Substitutions in a minibinder against competence protein ComEA

The target is competence protein ComEA from Actinomycetes, possibly a single domain of it.

Target sequence: MVHVLGSVREPGIVEVRPGDRVMDAIAEAGGALETADLGGVNLARALVDGEQLYVPAVGEVVPGGPAGAAGPGGAAPGGAAGSGGAGPPSAAGGLVDLNAADAATLETLPGVGPALAARIIAWREQNGPFRAVDELLAVSGIGEKTLAGFRDQVTV

Starting minibinder: SPRRAEFERIAFRLRRRMRRYPRGSPRWRALRDIYIAYFRQLEREGEELSAEDRYFLAYAYRSAEAERRQ

Backbone model:
Amino acid sequence: MVHVLGSVREPGIVEVRPGDRVMDAIAEAGGALETADLGGVNLARALVDGEQLYVPAVGEVVPGGPAGAAGPGGAAPGGAAGSGGAGPPSAAGGLVDLNAADAATLETLPGVGPALAARIIAWREQNGPFRAVDELLAVSGIGEKTLAGFRDQVTV
Amino acid sequence: SPRRAEFERIAFRLRRRMRRYPRGSPRWRALRDIYIAYFRQLEREGEELSAEDRYFLAYAYRSAEAERRQ
């Protein structure tokens, strides 16, 4: 059995089978929360009976946790984790220009993650600049509800 | 590279695991959401997804969005 803690829907003790991996334990715990940082967890790692599995939240530092990234103390010499970490929030004018924004800027919009940002960019590369905000509905994964969530934050 | 081989192994295992459960069942949805979260993080790290993974990720997103509309 494995004790699943942290950013999962149903923390607690879950039964695991030989050959089960971290991904299987998280699924048994009802799945990861929206706040979970699964990039900090090795999903392919084999489980050890009786271990504790901690699922960190996004932005949380886990002491002694072998997240895929080097820990702060064991970090590459660059605390270089900070280089480019100042990916600038382009807040000039307060609105995000759909035709000029890069993926990182698009990801600042509510409901827009890396996959959606990439689709928005791919769409405008294939179809030319957006002519209206409503053209976002043509992008796969953007529905009326999602668009309404950030409509007031974007411009063409 | 060892990173890409691990990534491909995880992707294959997730897709295979999802086929064990009825579409839309609680376990199927949990695995789908794990797939989405994992690949979103890999894209942030600059990893390139295969065409099959991009296709399945789009399908997973549409499935999740359809459930929220109910």

Every structure and binding outcome here is computed, not measured.

In terms of predicted binding, Leu31Ala with Arg40Tyr and Glu43Asp is a step backward from the starting design, our initial baseline. All three sit in the binder's second helix. Neither sequence docks convincingly, so there are no reliable contacts to explain the drop.

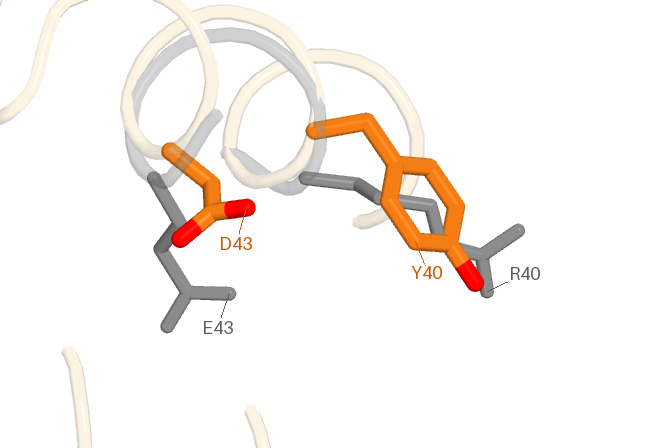
Arg40Tyr and Glu43Asp, with the old binder overlaid on the new pose and no target residue in range; close-ups show old side chains in gray, new ones in orange and target residues in blue. Dashes in these pictures mark polar contacts in a single prediction; the discussion ignores those that don't recur across predictions.

For the variant with Ile10Asp, Gln41Arg and Glu43Arg, binding is predicted to deteriorate. It puts a carboxylate in place of a hydrophobic side chain in the first helix and adds positive charge to the second. Placement on the target remains uncertain, so no single substitution can be blamed.

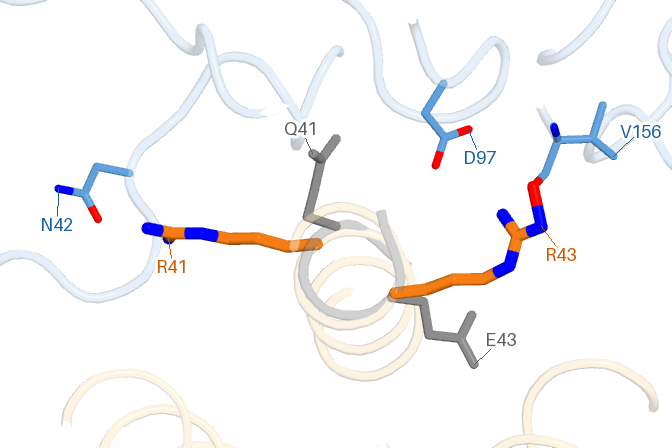
Gln41Arg and Glu43Arg, with target Asn42, Asp97 and Val156.

With Arg17Leu, Glu43Arg and Arg62Lys, modelled binding declines relative to the baseline. The first helix loses a positive charge, the second has a charge reversed, and the third swaps one base for another. Again there is no trustworthy complex to interpret.

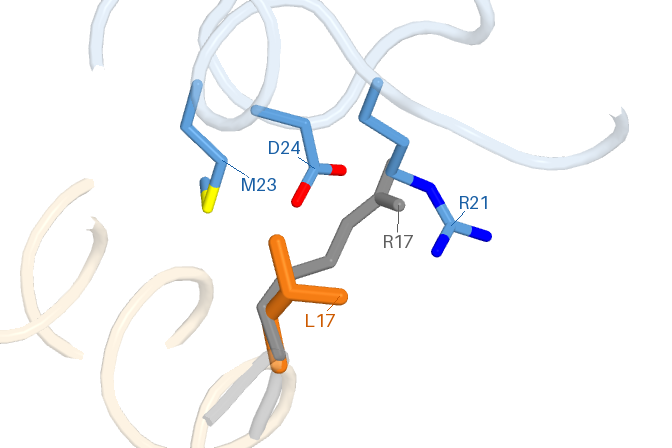
Arg17Leu, with target Arg21, Met23 and Asp24.

The expected effect of Leu42Arg with Glu43Leu is that binding gets neither stronger nor weaker. Contacts can now be read, but these second-helix neighbors offer little: binder Arg42 only grazes target Gly39, and binder Leu43 finds no consistent partner. The baseline stays.

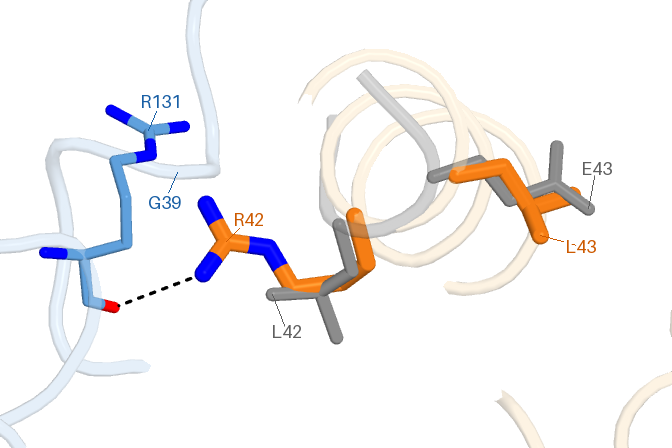
Leu42Arg and Glu43Leu, with target Gly39 and Arg131.

Checked in silico, Ala30His with Arg62Pro looks like a downgrade. Histidine adds bulk to the binder's second helix, and proline removes a backbone hydrogen-bond donor from the third. Either could hurt, but without a dependable pose that is guesswork.

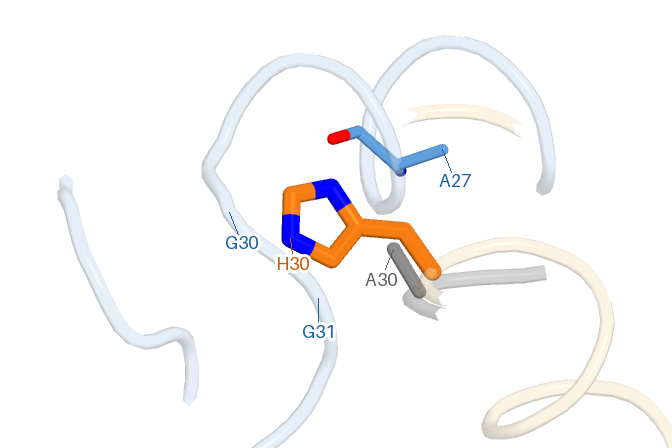
Ala30His, with target Ala27, Gly30 and Gly31.

Leu14Lys with Ile34Lys and Glu65Lys is predicted to be unfavorable for binding. Each helix gains a lysine, and the first two lose a hydrophobic side chain that might pack against the target or within the binder. This variant also fails to settle on a site, and the starting design remains the baseline.

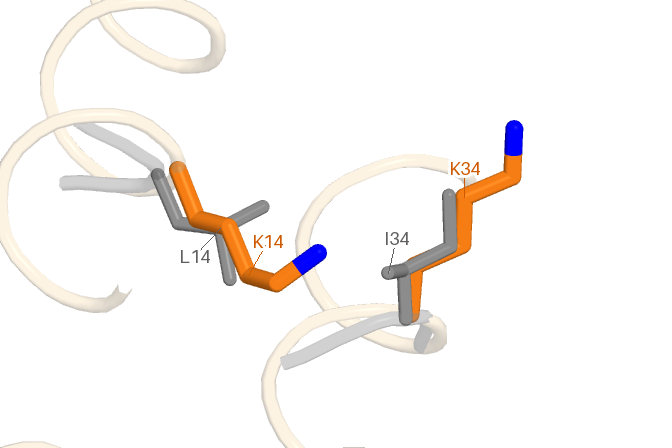
Leu14Lys and Ile34Lys, with no target residue near enough to show.

As far as computed binding goes, Glu8Leu with Arg13Leu and Leu42Arg is an improvement, and it becomes the baseline. Where there was no reliable pose, Leu13 in the binder's first helix now rests against target Arg21 and Met23. Leucine plausibly suits the methionine and the aliphatic stem of the arginine, without bringing a competing positive charge. Binder Leu8 and Arg42 make no lasting target contact, though the three substitutions are not tested separately here.

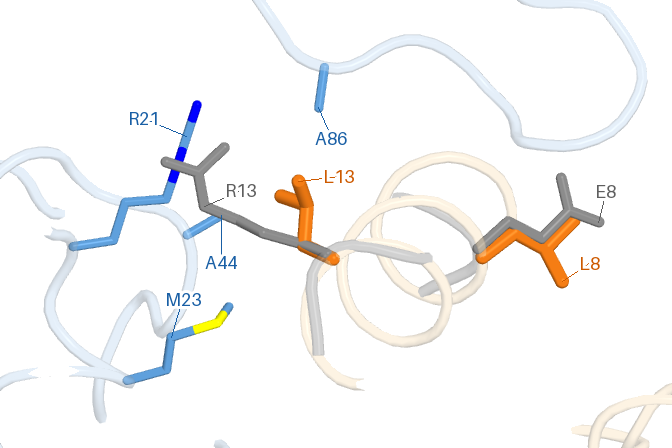
Arg13Leu and Glu8Leu, with target Arg21, Met23, Ala44 and Ala86.

For the Ile10Val and Leu31Tyr variant, binding is expected to improve, and both are carried forward. Binder Val10 keeps the packing isoleucine had against target Leu43 and Ala44. In the second helix, Leu31 touched only target Ala27, whereas Tyr31 also reaches Met23 and Asp24 and hydrogen-bonds to the latter. A ring with a polar tip seems well matched to a hydrophobic patch bordered by an acid. However, the pose moves too, and binder Gln41 trades its hydrogen bond to target Asp37 for packing, so the gain may have several sources.

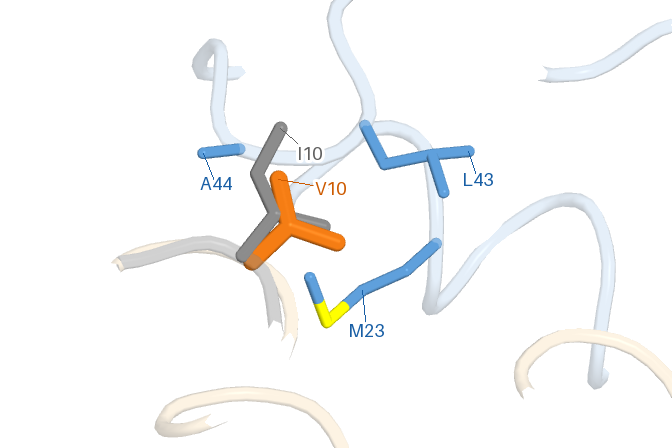
Ile10Val, with target Met23, Leu43 and Ala44.

With Arg4Leu, Leu14Phe and Arg44His, predicted binding falls below the baseline. Binder positions 4 and 44 have no stable target partner before or after. Phe14 lies against target Met23 just as Leu14 did, so the larger ring reaches nothing new. The binder shifts and picks up contacts elsewhere, which leaves the loss without a clear explanation.

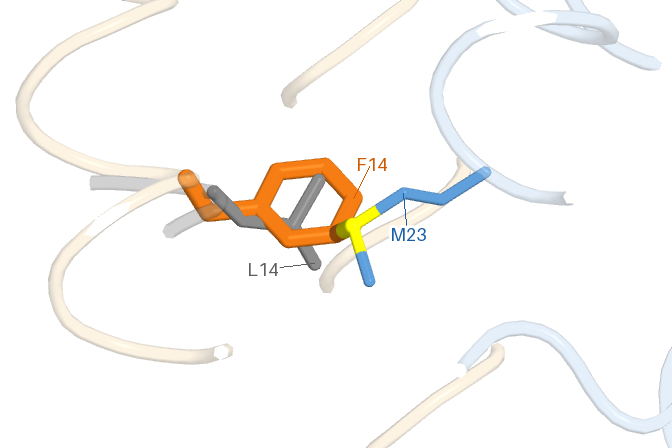
Leu14Phe, with target Met23.

The predicted effect of Ala37Leu with Tyr55Arg and Tyr61Glu is that binding gets stronger, and this variant takes over as the baseline. Binder Leu37 keeps alanine's contact with target Leu38 and extends to Glu34. As the pose adjusts, binder Gln41, a turn further along the second helix, hydrogen-bonds to the backbone of target Ala36, Leu38 and Gly39, and binder Glu45 no longer sits near the like-charged target Asp37. A better fit along this loop is a reasonable inference, although the two third-helix substitutions could contribute without touching the target.

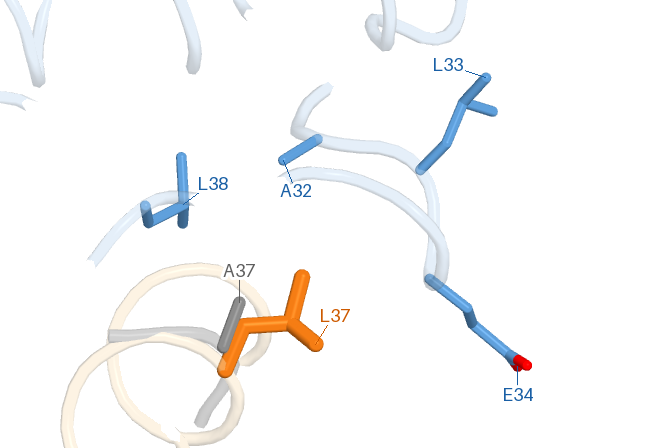
Ala37Leu, with target Ala32, Leu33, Glu34 and Leu38.

In silico, Glu43Met with Ala51Glu looks like a wash and is not kept. The pose moves, but neither binder position engages the target consistently with the old or new side chain, which fits the lack of effect.

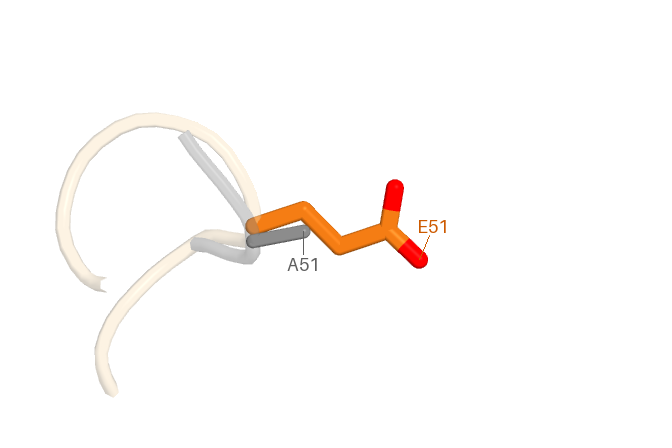
Ala51Glu, with no target residue close enough to draw.

Leu13Thr with Tyr31Arg and Gln41Ile is expected to be unfavorable for binding. The shorter binder Thr13 keeps target Ala44 but loses Arg21 and Met23. Binder Ile41 packs against target Asp37 and Leu38, yet has no amide to make glutamine's hydrogen bonds to the loop backbone. Binder Arg31 keeps tyrosine's packing partners and forms salt bridges with target Asp24 and Glu28, while binder Arg17 gains one with target Asp20. The new charge pairs apparently do not make up for the lost packing and hydrogen bonds.

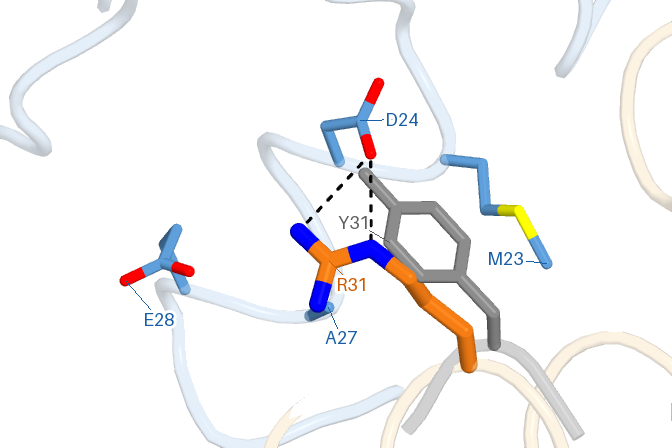
Tyr31Arg, with target Met23, Asp24, Ala27 and Glu28.

In terms of modelled binding, Ala5Ser with Leu8Ile and Arg55Lys is neither a gain nor a loss, so the baseline holds. These are conservative swaps. Binder Leu8 only brushed target Asp97, and none of the new side chains has a persistent partner. A shift brings binder Phe12 against target Ala138, with no evident benefit.

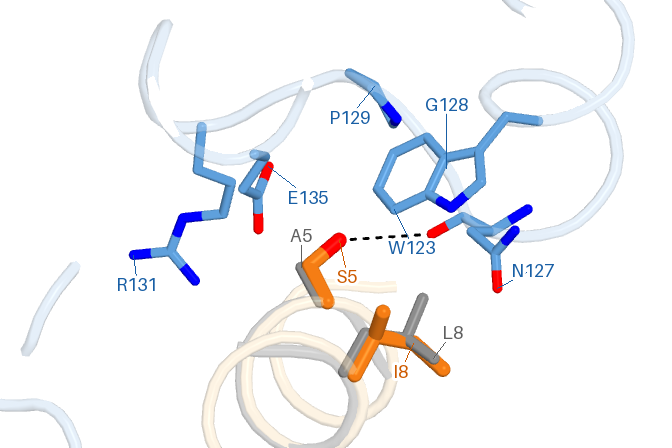
Ala5Ser and Leu8Ile, with target Trp123, Asn127, Gly128, Pro129, Arg131 and Glu135.

For the variant with Glu6Tyr, Leu37Phe and Phe56Trp, predicted binding stays about the same, and it is set aside. Binder Glu6 only skimmed target Val41 and Asn42, while Tyr6 packs against Asn42, Ala44 and Thr108 and hydrogen-bonds to Asn42 and the Leu43 backbone. Binder Arg9 gains hydrogen bonds as well, and Trp56 stays clear of the target. On the other hand, binder Phe37 leaves target Leu38 for Ala32 and Leu33, and binder Val10 loses target Ala44. The gains and losses may cancel.

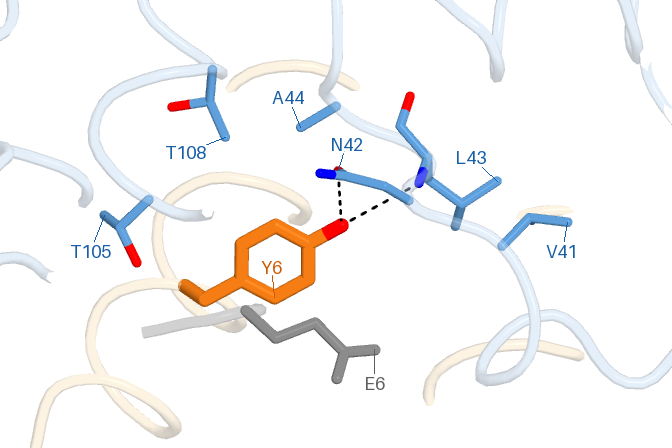
Glu6Tyr, with target Val41, Asn42, Leu43, Ala44, Thr105 and Thr108.

With Arg9Glu and Arg42Phe, computed binding deteriorates relative to the baseline. Binder Arg9 sat near the like-charged target Arg21, and Glu9 turns that into a salt bridge. But position 9 stops packing against target Ala44, and binder Leu13 comes off target Arg21 as the pose changes. That packing may be worth more than an exposed ion pair. Binder position 42 has no steady contact either way, though an indirect effect is possible.

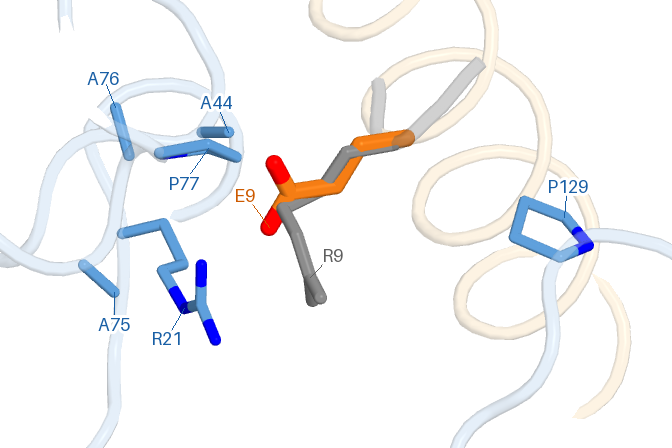
Arg9Glu, with target Arg21, Ala44, Ala75, Ala76, Pro77 and Pro129.

The expected effect of Ile34Phe with Arg55Met is that binding gets much weaker. Binder Ile34 rested on target Ile26 and Ala27. Phe34 keeps Ile26, loses Ala27 and reaches Met23, Leu38 and Leu43, while position 55 remains out of contact. The surrounding fit suffers: binder Leu13 loses target Arg21, Ala30 loses target Ala27, and Tyr31 loses target Met23. Like charges also approach, including binder Glu45 and target Asp37. My reading is that the ring is too bulky for this central spot and displaces its neighbors, although it is not tested alone.

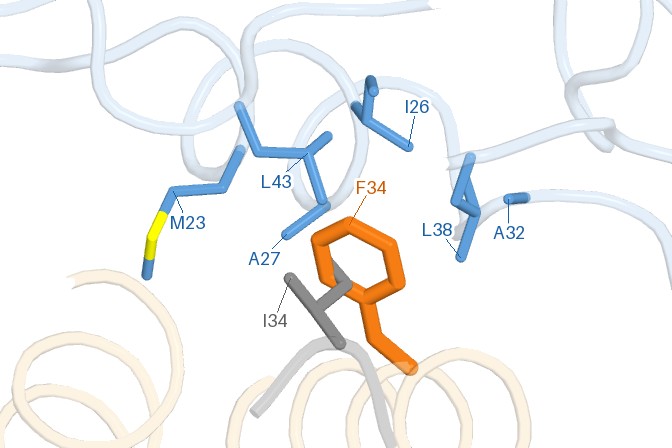
Ile34Phe, with target Met23, Ile26, Ala27, Ala32, Leu38 and Leu43.

Run in silico, Arg3Tyr with Leu14Arg and Arg55Pro looks like a downgrade. Binder Leu14 packed against target Met23, which Arg14 hardly reaches, and Tyr3 loses arginine's faint contact with target Gly39. A charge is probably a poor replacement beside the methionine, and proline may also disturb the binder's third helix. New hydrogen bonds from binder Glu6 and Arg27 to the target backbone do not rescue the variant.

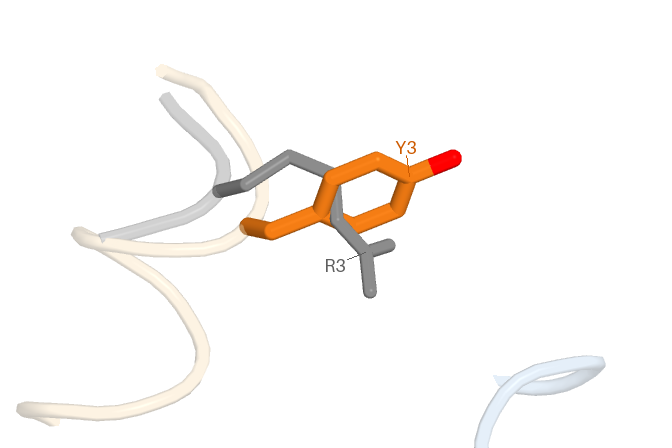
Arg3Tyr, with no target residue within drawing distance.

Arg23Pro with Phe39Ile is predicted to be favorable for binding and becomes the baseline. Neither binder position holds a target contact before or after. Some packing even disappears: binder Leu13 with target Ala44, Tyr31 with target Met23, and Gln41 with target Asp37. The contacts therefore do not explain the gain. Proline might stiffen the loop between the first two helices, or isoleucine might fit the binder's fold better.

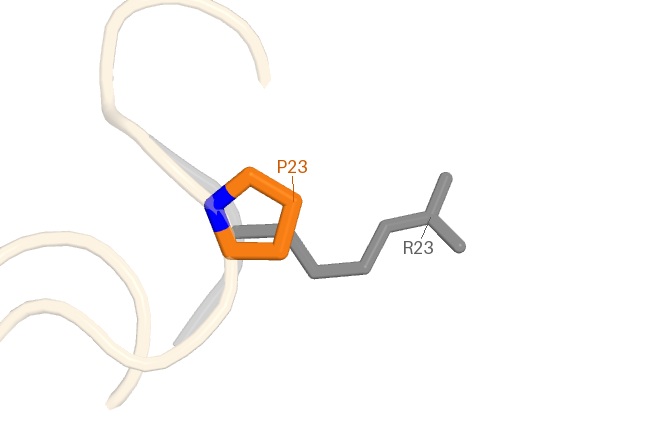
Arg23Pro, with no target residue nearby to show.

In terms of predicted binding, Arg9Trp with Leu37Trp is a step backward. Binder Trp9 removes arginine's like-charge pairing with target Arg131 and spreads over Gly128, Pro129 and Arg131. Binder Trp37 keeps target Leu38 but exchanges Ala36 for Gly39 and Leu43. In the shifted pose, binder Val10 loses target Leu43, Ile34 trades target Ala27 for Leu43, and Tyr38 loses target Leu38. The large rings seem to gain contacts at the expense of the existing hydrophobic fit.

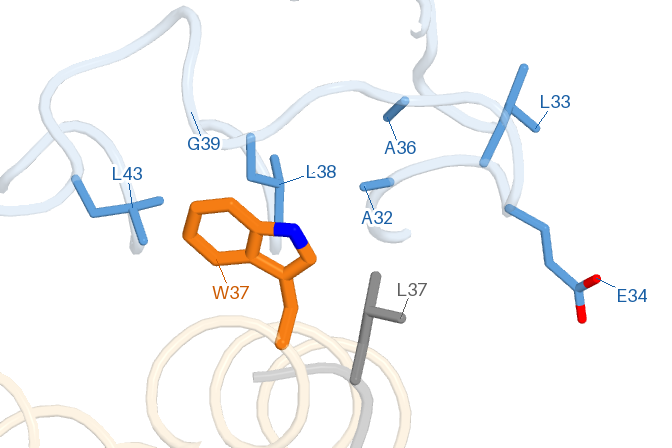
Leu37Trp, with target Ala32, Leu33, Glu34, Ala36, Leu38, Gly39 and Leu43.

The best design overall is the Arg23Pro and Phe39Ile variant, which also carries Glu8Leu, Ile10Val, Arg13Leu, Leu31Tyr, Ala37Leu, Leu42Arg, Tyr55Arg and Tyr61Glu. It is predicted to bind far better than the start, with a confidently modelled interface.

Final sequence: SPRRAEFLRVAFLLRRRMRRYPPGSPRWRAYRDIYILYIRQREREGEELSAEDRRFLAYAERSAEAERRQ

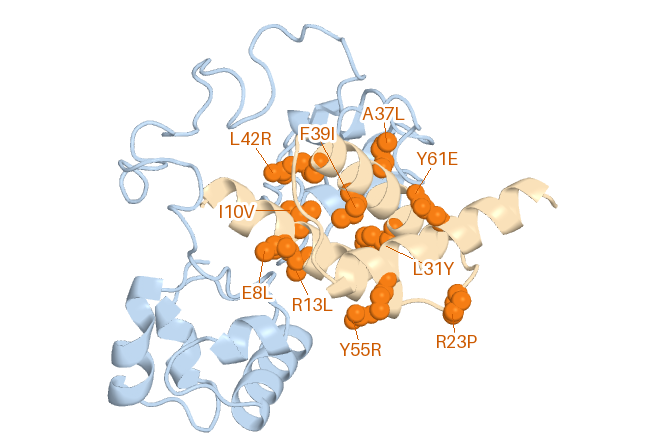
The final complex, with the target in pale blue, the binder in pale orange and side chains that differ from the start as orange spheres.

The predictions favor a binder that covers target Met23, Ile26, Ala27, Leu38 and Leu43 with mostly medium-sized hydrophobic side chains. In the binder's first helix, that means Val10 against target Leu43, with Leu13 and Leu14 against target Met23. In the second, it means Ala30 and Ile34 over the target helix around Ala27, with Leu37 and Tyr38 against target Leu38.

Around that patch, the models favor binder Tyr31 hydrogen-bonding to target Asp24, and an amide at binder position 41 to meet the backbone of target Ala36 and Leu38. Binder Arg4, Arg17 and Arg27 pair with target Asp97, Asp24 and Glu28, respectively, while binder Leu8 and Phe12 pack around target Pro129. Since substitutions come in groups, these are preferences inferred from whole variants.

The predictions argue against large rings at binder positions 14 and 34, tryptophans at 9 and 37 together, charges at 10, 14 and 34, and losing the leucine at 13 along with the amide at 41. Extra salt bridges or relief of a like-charge pair do not pay off in these models when the central packing loosens, so preserve that packing first.